# Designing an antibody Fv against a Prosthecobacter HNH protein

The target is an HNH nuclease domain-containing protein from Prosthecobacter, possibly just one domain of it.

Target sequence: MSSLPSSLSLRVKMRAGDRCEYCRLPAHGTQAPFEVEHIIPRKHQGNSSFENLAWSCAFCNRHKGVNISGLHPITKALVALYHPRRDSWDQHFKYEKAYIRGRTPEGLVTVQVLNMNQNTMVLLRLQLMAEGLW

The site is mostly helical, comprising H28, G29, N119, T120, L123, L124, L126, Q127, L128 and E131, with loops contributing Q31, G132 and L133. The binder is an antibody Fv.

Starting design: VH: EVQLVESGGGLVQPGGSLRLSCAASGFTLNRPFLSWVRQAPGKGLEWVATIRTRGGKTYYLDSVKGRFTISRDSSKNTLYLQMNSLRAEDTAVYYCAPRGVGYFTYWGQGTLVTVSS VL: DIQMTQSPSSLSASVGDRVTITCKASQNIIAAVAWYQQKPGKAPKTLIYLIEQLDTGVPSRFSGSGSGTDFTLTISSLQPEDFATYFCLQTNKSPSTFGQGTKVEIK

Predicted structure:
Amino acid sequence: MSSLPSSLSLRVKMRAGDRCEYCRLPAHGTQAPFEVEHIIPRKHQGNSSFENLAWSCAFCNRHKGVNISGLHPITKALVALYHPRRDSWDQHFKYEKAYIRGRTPEGLVTVQVLNMNQNTMVLLRLQLMAEGLW
Amino acid sequence: EVQLVESGGGLVQPGGSLRLSCAASGFTLNRPFLSWVRQAPGKGLEWVATIRTRGGKTYYLDSVKGRFTISRDSSKNTLYLQMNSLRAEDTAVYYCAPRGVGYFTYWGQGTLVTVSS
Amino acid sequence: DIQMTQSPSSLSASVGDRVTITCKASQNIIAAVAWYQQKPGKAPKTLIYLIEQLDTGVPSRFSGSGSGTDFTLTISSLQPEDFATYFCLQTNKSPSTFGQGTKVEIK
């Protein structure tokens, strides 16, 4: 009952340029299949419109789960996650070599909740950058 | 089901030519690099040539440069290796090996090239 | 070019043994070290990529480790199906280069 039309899934993939819309990992950088995910999960009454869908690597999708917010690591404020349809990636994130750093409360919380800097992902980004494939 | 099938190997005299093909089925040959890797009988693995899928830049083992040409046909989902001026030391099983980042993701079963008088 | 030197070139072991194979690179490698298993007449099979990541379907008795120039494949408890030749590979810098192989034989 939660399956999406294949034409919609293809459009989401094409809109994203076949890169994860959270961590920017290109799909050619991993064997794990990318997925169409609900930015606002269906558990939180998110719809399946094009405006609520994102192209995600398996790593970001798994860690995001049904979360729509997290706690700021310093202030402990409840902060909304980065939203690929409404937010600008460059406003909320920057690269530090192969690390992804949050530039805003939303960016910081998103990096933390999605575990974007786990060792495997940092190593993968390093190798992609070294090969000119990032 | 996912399958890579190499073909075009055989017995050829020194100085001769062969064209190897690698056809993929069940998936698209869209990894960032597509490679040929060879293994001489009883010996280790040796990288031969790579083509970058974006832009088509090619890379060759020094000993085959100028003699071998790697190419692809995306419409046929096929990778090629044109081998000219073959030498005895080119005798090997040739594997088609698409490469992701940091490793070769799939291997075919190989096709044997024997160069002998 | 980066040279990958494996040791040992061969070893004899019994079922249940812990087996360790090392690969030494001539230059520092960031992350792109892989390990392959090959049985006679067969194509190589991926075991480990990015130093320590198990490929899909690879038993947990296989593990990879290392950094810089020193890399290790470990089989914690050797099984009958593990008698094969093992190769390391670097793809950190072109050209990609393989170690010369380690043949693991039954004692």
């Amino acid at each position: 009952m939660s399956s999406l039309p294949s034409s919609l899934s293809l459009r989401v993939k094409m809109r994203a340029g076949d890169r994860c819309e959270y961590c920017r990992l290109p799909a050619h950088g991993t064997q794990a299949p990318f997925e169409v995910e609900h930015i606002i999960p269906r558990k939180h009454q998110g719809n399946s419109s094009f405006e609520n869908l994102a192209w995600s690597c398996a790593f970001c999708n798994r860690h995001k789960g049904v979360n729509i917010s997290g706690l700021h690591p310093i202030t402990k404020a409840l902060v909304a996650l980065y939203h690929p349809r409404r937010d600008s990636w460059d406003q909320h994130f920057k690269y530090e070599k192969a690390y992804i750093r949050g530039r805003t409360p939303e960016g910081l919380v998103t990096v933390q909740v999605l575990n974007m800097n786990q060792n495997t992902m940092v190593l993968l980004r390093l190798q992609l950058m070294a090969e000119g494939l990032w | 089901e996912v399958q890579l099938v190499e073909s075009g190997g055989g017995l050829v005299q020194p100085g001769g030519s062969l064209r190897l093909s690698c056809a993929a089925s069940g998936f698209t040959l869209n990894r960032p690099f597509l490679s040929w890797v060879r293994q001489a009988p009883g010996k280790g693995l040796e990288w031969v040539a790579t083509i970058r899928t974006r832009g088509g830049k090619t890379y060759y083992l020094d000993s085959v440069k100028g003699r071998f040409t790697i190419s692809r046909d995306s419409s046929k989902n096929t990778l090629y290796l044109q081998m000219n001026s073959l030498r005895a030391e080119d005798t090997a099983v040739y594997y088609c090996a698409p490469r992701g980042v940091g490793y070769f993701t799939y291997w075919g079963q190989g096709t044997l090239v024997t160069v002998s008088s | 070019d980066i040279q990958m030197t494996q040791s040992p070139s061969s070893l004899s072991a019994s079922v249940g043994d812990r087996v360790t194979i090392t690969c030494k690179a001539s230059q520092n490698i960031i992350a792109a070290v892989a390990w392959y298993q090959q049985k006679p007449g067969k194509a190589p099979k991926t075991l480990i990529y990015l130093i320590e990541q198990l490929d899909t379907g690879v038993p947990s008795r296989f593990s990879g480790s290392g950094s810089g120039t020193d890399f290790t494949l470990t089989i914690s408890s050797l099984q009958p199906e593990d008698f094969a030749t093992y190769f390391c590979l670097q793809t950190n810098k072109s050209p990609s280069t393989f170690g010369q192989g380690t043949k693991v034989e039954i004692k």

The prefixes H: and L: mark the binder's heavy and light chains, and residues without a prefix belong to the target. Numbering is sequential along each chain. All structures and binding effects described here are computed rather than measured. Each step mutates the best design so far, called the reference.

1. What does H:F33→M + L:A32→F do? It is expected to reduce affinity sharply. In the reference, H:F33 rests against L133 and L:A32 against Q127. A phenylalanine may be too large for the alanine's place, but the variant cannot be positioned reliably, and neither mutation can be blamed alone. Both are dropped.

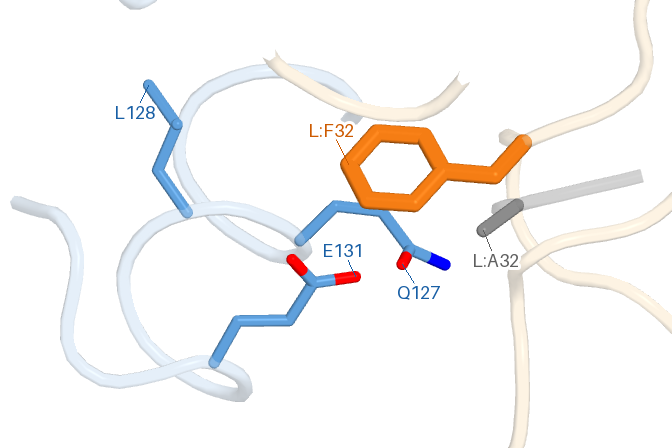
L:A32→F near Q127, L128 and E131, with the old side chain gray, the new one orange and target residues blue. Only one of the repeated predictions is pictured each time, with dashes for its possible hydrogen bonds; the description keeps to bonds found in a majority of the models.

2. How does H:F33→H + L:A32→G fare? Predicted affinity stays about the same. H:H33 trades packing on L133 for a hydrogen bond to E131, and the backbone of L:G32 hydrogen-bonds to Q127. L:T91 also gains a bond to Q127 and L:E52 packs against L123, while H:R52 loses its bond to the G132 backbone. Gains and losses may cancel, and the reference stands.

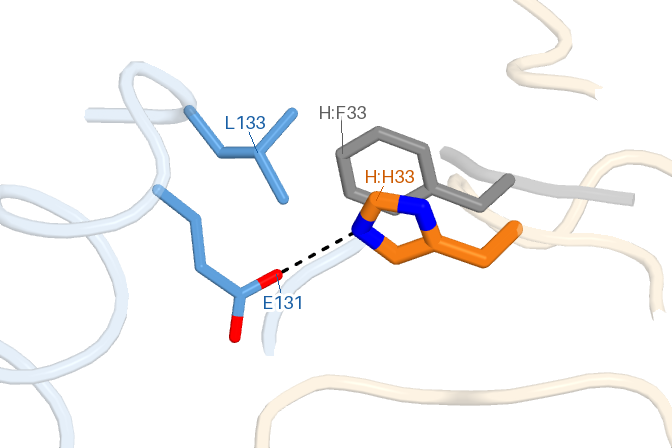
H:F33→H beside E131 and L133.

3. What about H:R99→K + L:A32→G? This pair is expected to enhance affinity and becomes the reference. Lysine keeps the salt bridge that arginine makes with E131, and the H:G102 backbone gains a hydrogen bond to the same glutamate. Alanine's packing on Q127 again gives way to hydrogen bonds from the L:G32 backbone and L:T91. Smaller residues may let the loops settle closer, though neither mutation is tested alone.

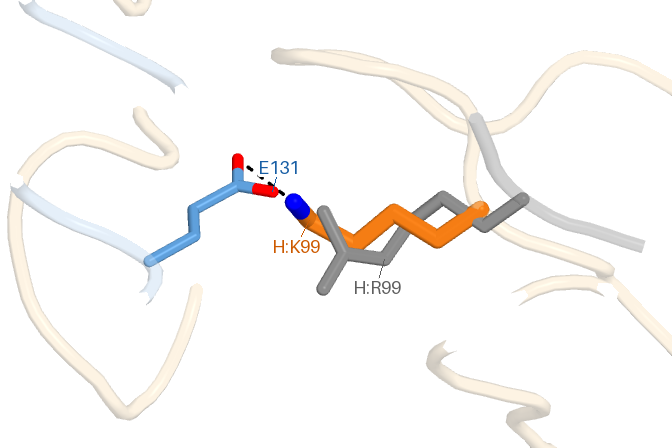
H:R99→K beside E131.

4. What follows from H:G100→A + H:T105→D? An enhancement in affinity is expected, so both mutations are carried forward. These CDR-H3 positions only graze the target: H:A100 brushes Q31 as well as the E131 that glycine reaches, and H:D105, like the threonine, scarcely meets Q31. Alanine might stiffen the loop, but the contacts do not explain the gain.

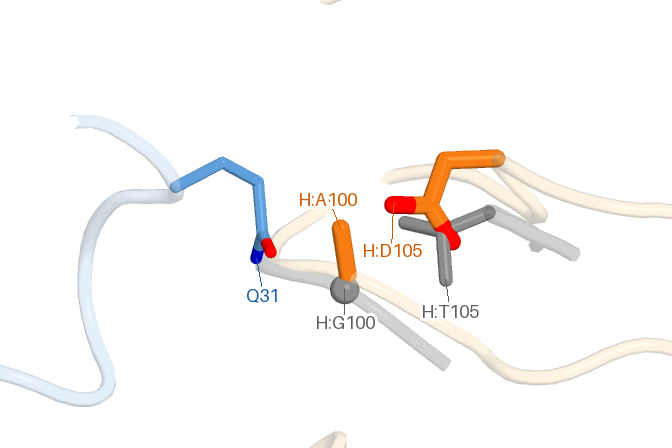
H:G100→A + H:T105→D with Q31.

5. How does the design respond to H:V101→F + L:T91→S? The mutations are expected to reduce affinity greatly and are discarded. H:V101 sits against G29, L124, Q127 and L128, whereas phenylalanine leaves Q127 and L128 for T30 and Q31. L:S91 keeps the backbone hydrogen bond to Q127 but loses the one from threonine's side chain. A looser hold around Q127 may outweigh the new contacts of H:F33 with E131 and H:D105 with Q31.

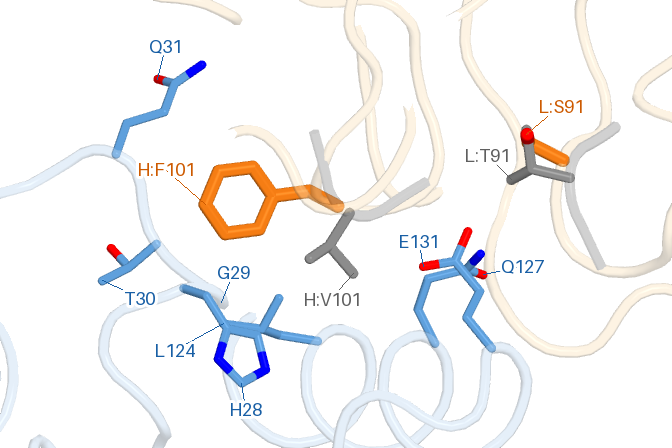
H:V101→F + L:T91→S among target residues including G29, T30, Q31, L124 and Q127.

6. What happens with H:P32→E + H:V101→N? A large reduction in affinity is expected, and the reference is kept. H:P32 lies against H28 and L133, and H:V101 against a patch that includes L124 and L128. Polar replacements plausibly suit these leucines poorly, although modelling yields no dependable arrangement in which to check.

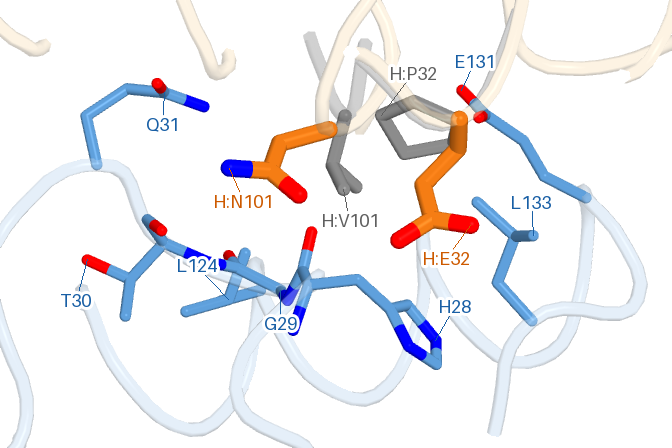
H:P32→E + H:V101→N laid onto the earlier design's pose, near H28, G29, L124 and L133.

7. Does H:R31→K + H:G102→L make a difference? It is expected to reduce affinity severely, so neither mutation stays. In the reference, H:R31 hydrogen-bonds to Q31 and the H:G102 backbone to E131. Leucine may crowd that close approach or distort the loop, but the variant's placement is uncertain and the lysine could contribute too.

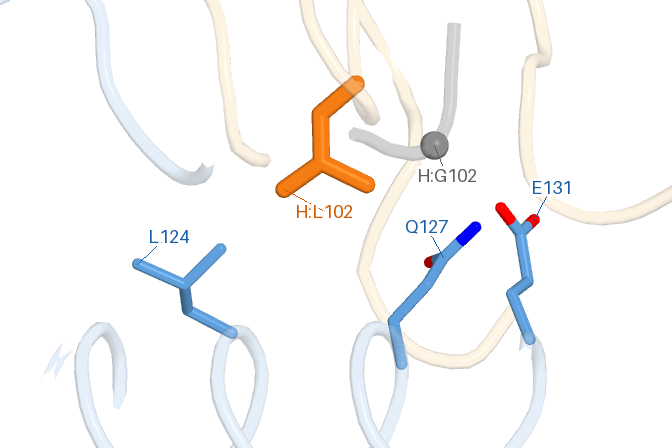
H:G102→L with L124, Q127 and E131.

8. What is the effect of L:T91→S + L:N92→E? Affinity is expected to fall steeply, and the pair is set aside. L:T91 bonds to Q127 through both backbone and side chain, while L:N92 only skims Q127 and A130. No trustworthy complex emerges for the variant. Serine may weaken the link to Q127, as in step 5, and the added negative charge may be unwelcome near E131.

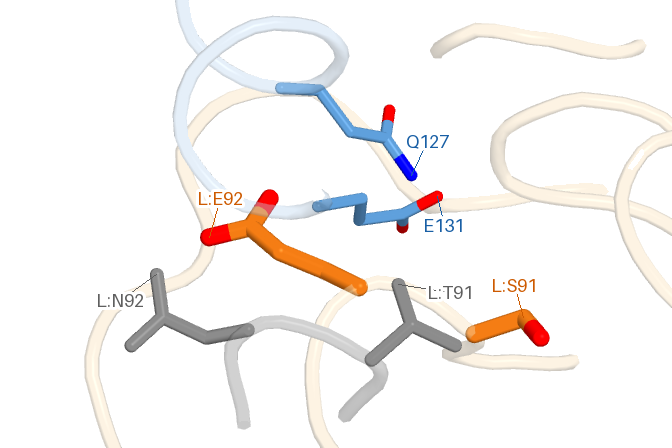
L:T91→S + L:N92→E beside Q127 and E131.

9. Where does L:I30→F + L:N92→I lead? It is expected to reduce affinity substantially, leaving the reference in place. Phenylalanine keeps the contact with L126 and adds A130, and L:I92 turns a glancing contact with A130 into packing. However, the hydrogen bonds from H:R52 to G132 and from the L:T91 backbone to Q127 disappear, as does the contact of L:L50 with L124. Extra bulk here may shift the binder away from more useful contacts.

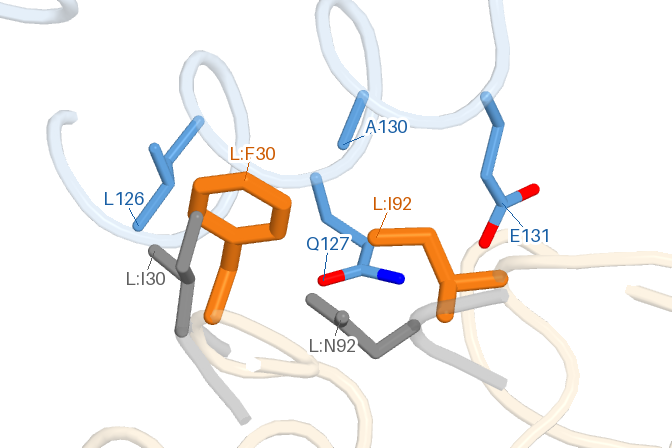
L:I30→F + L:N92→I with L126, Q127, A130 and E131.

10. How does L:L50→F + L:E52→K compare? This CDR-L2 pair is expected to reduce affinity by a wide margin and is not kept. The ring adds L123 to leucine's contacts with L124 and Q127. Lysine, though, hardly reaches N119, to which glutamate hydrogen-bonds, and L:Q53 stops packing against T120. The added packing apparently does not make up for these losses.

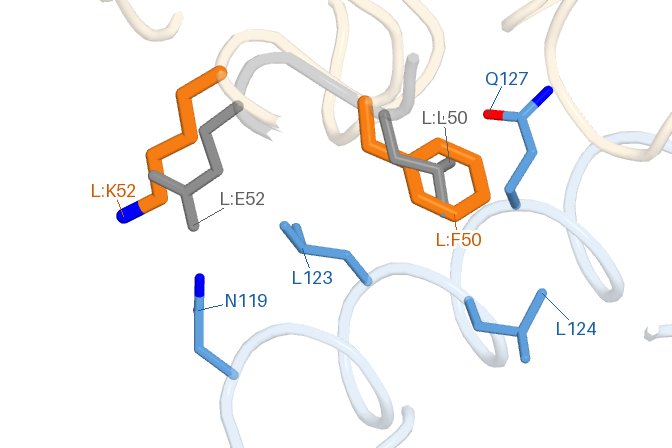
L:L50→F + L:E52→K alongside N119, L123, L124 and Q127.

11. What comes of H:R31→N + H:K99→W? A marked drop in affinity is predicted, and both mutations are dropped. The original residues provide a hydrogen bond to Q31 and the salt bridge to E131. Bulky, uncharged tryptophan cannot form that bridge, which is a likely cause, though the variant's contacts cannot be modelled with confidence.

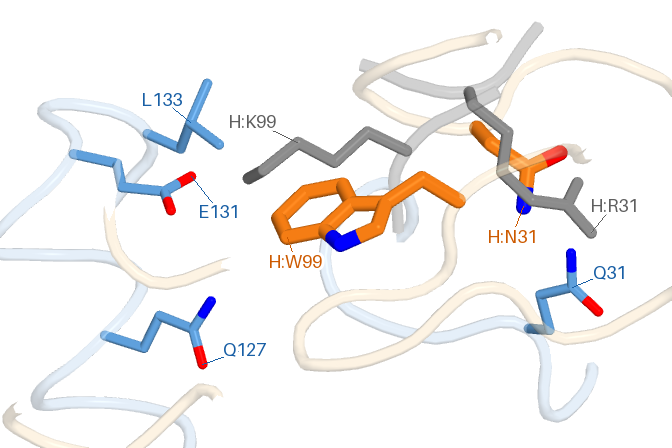
H:R31→N + H:K99→W with Q31, Q127, E131 and L133.

12. What does L:S94→T + L:S96→Y do? It is expected to enhance affinity, and the variant becomes the reference. Neither CDR-L3 position touches the target consistently, before or after. Elsewhere, H:F33 gains packing on E131 and L:E52 on L123, so the effect may be indirect, perhaps through better support of the binding loops.

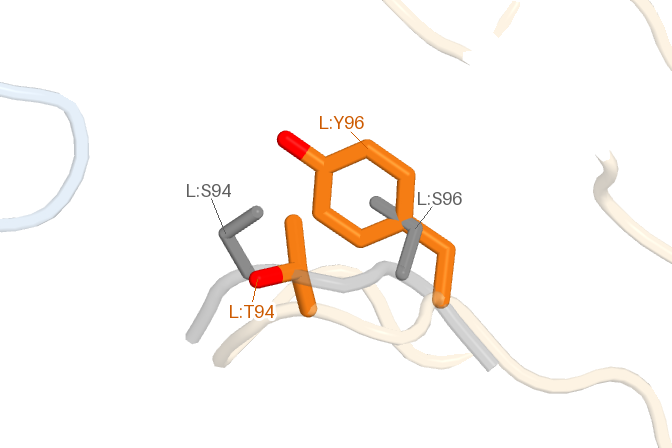
L:S94→T + L:S96→Y, with no target residue close enough to draw.

13. How does H:R31→Y + L:D55→Y fare? Little change in affinity is expected, and the reference holds. H:R31 by now only brushes Q31, and tyrosine makes no lasting contact in its place. Neither L:D55 nor L:Y55 engages the target steadily, so there seems little to gain or lose.

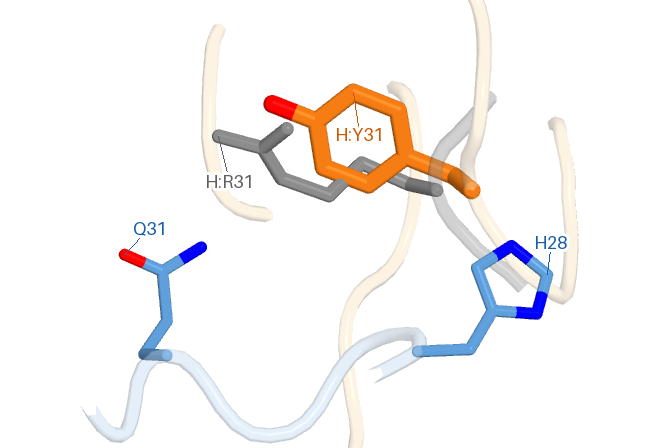
H:R31→Y near H28 and Q31.

14. What about H:R31→Y + L:V33→I? It is expected to leave affinity roughly unchanged and is not adopted. This time the tyrosine packs against Q31, as does H:A100, but L:E52 loses its contact with L123. Like valine, L:I33 has no steady target contact. The changes may simply balance.

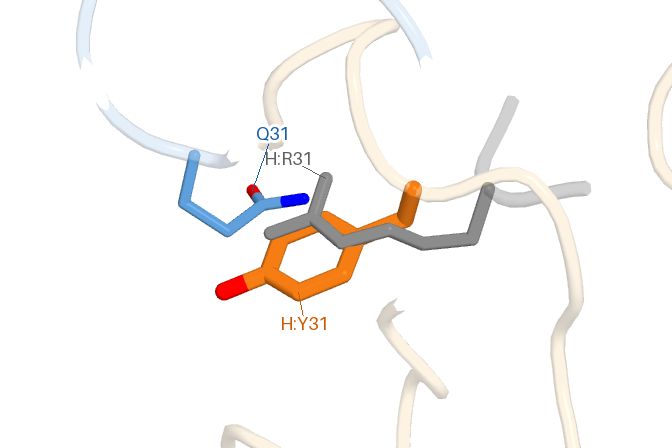
H:R31→Y beside Q31.

The best design overall comes from step 12 and carries H:R99→K + H:G100→A + H:T105→D + L:A32→G + L:S94→T + L:S96→Y. Together these mutations are expected to enhance affinity greatly over the start, although the interface is modelled with only moderate confidence.

Final design: VH: EVQLVESGGGLVQPGGSLRLSCAASGFTLNRPFLSWVRQAPGKGLEWVATIRTRGGKTYYLDSVKGRFTISRDSSKNTLYLQMNSLRAEDTAVYYCAPKAVGYFDYWGQGTLVTVSS VL: DIQMTQSPSSLSASVGDRVTITCKASQNIIAGVAWYQQKPGKAPKTLIYLIEQLDTGVPSRFSGSGSGTDFTLTISSLQPEDFATYFCLQTNKTPYTFGQGTKVEIK

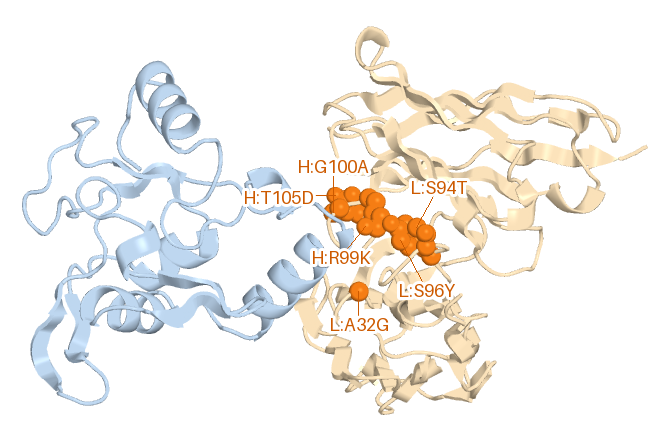
The final complex, with the target pale blue, the binder pale orange and side chains that differ from the start as orange spheres.

What does this target want from a binder? The predictions favor close polar contacts with E131 and Q127. E131 takes a salt bridge from H:K99 and a backbone hydrogen bond from H:G102, while Q127 pairs with L:T91 and the backbone of the small L:G32. Further hydrogen bonds link L:E52 to N119, L:Q53 to T120 and H:R52 to the G132 backbone.

For the leucines, the predictions mostly favor modest hydrophobic side chains: H:V101 on L124 and L128, L:L50 on L124, L:I30 on L126, and L:A31 and L:I51 on L123, with H:P32 and the aromatic H:F33 covering L133. Positions with little or no contact are also worth varying.

Because the mutations come in pairs, the cautions are inferences. The predictions disfavor added bulk at H:K99, H:V101, H:G102, L:I30, L:G32 and L:L50, polar replacements for H:P32 and H:V101, serine in place of L:T91, and charge reversal at L:E52.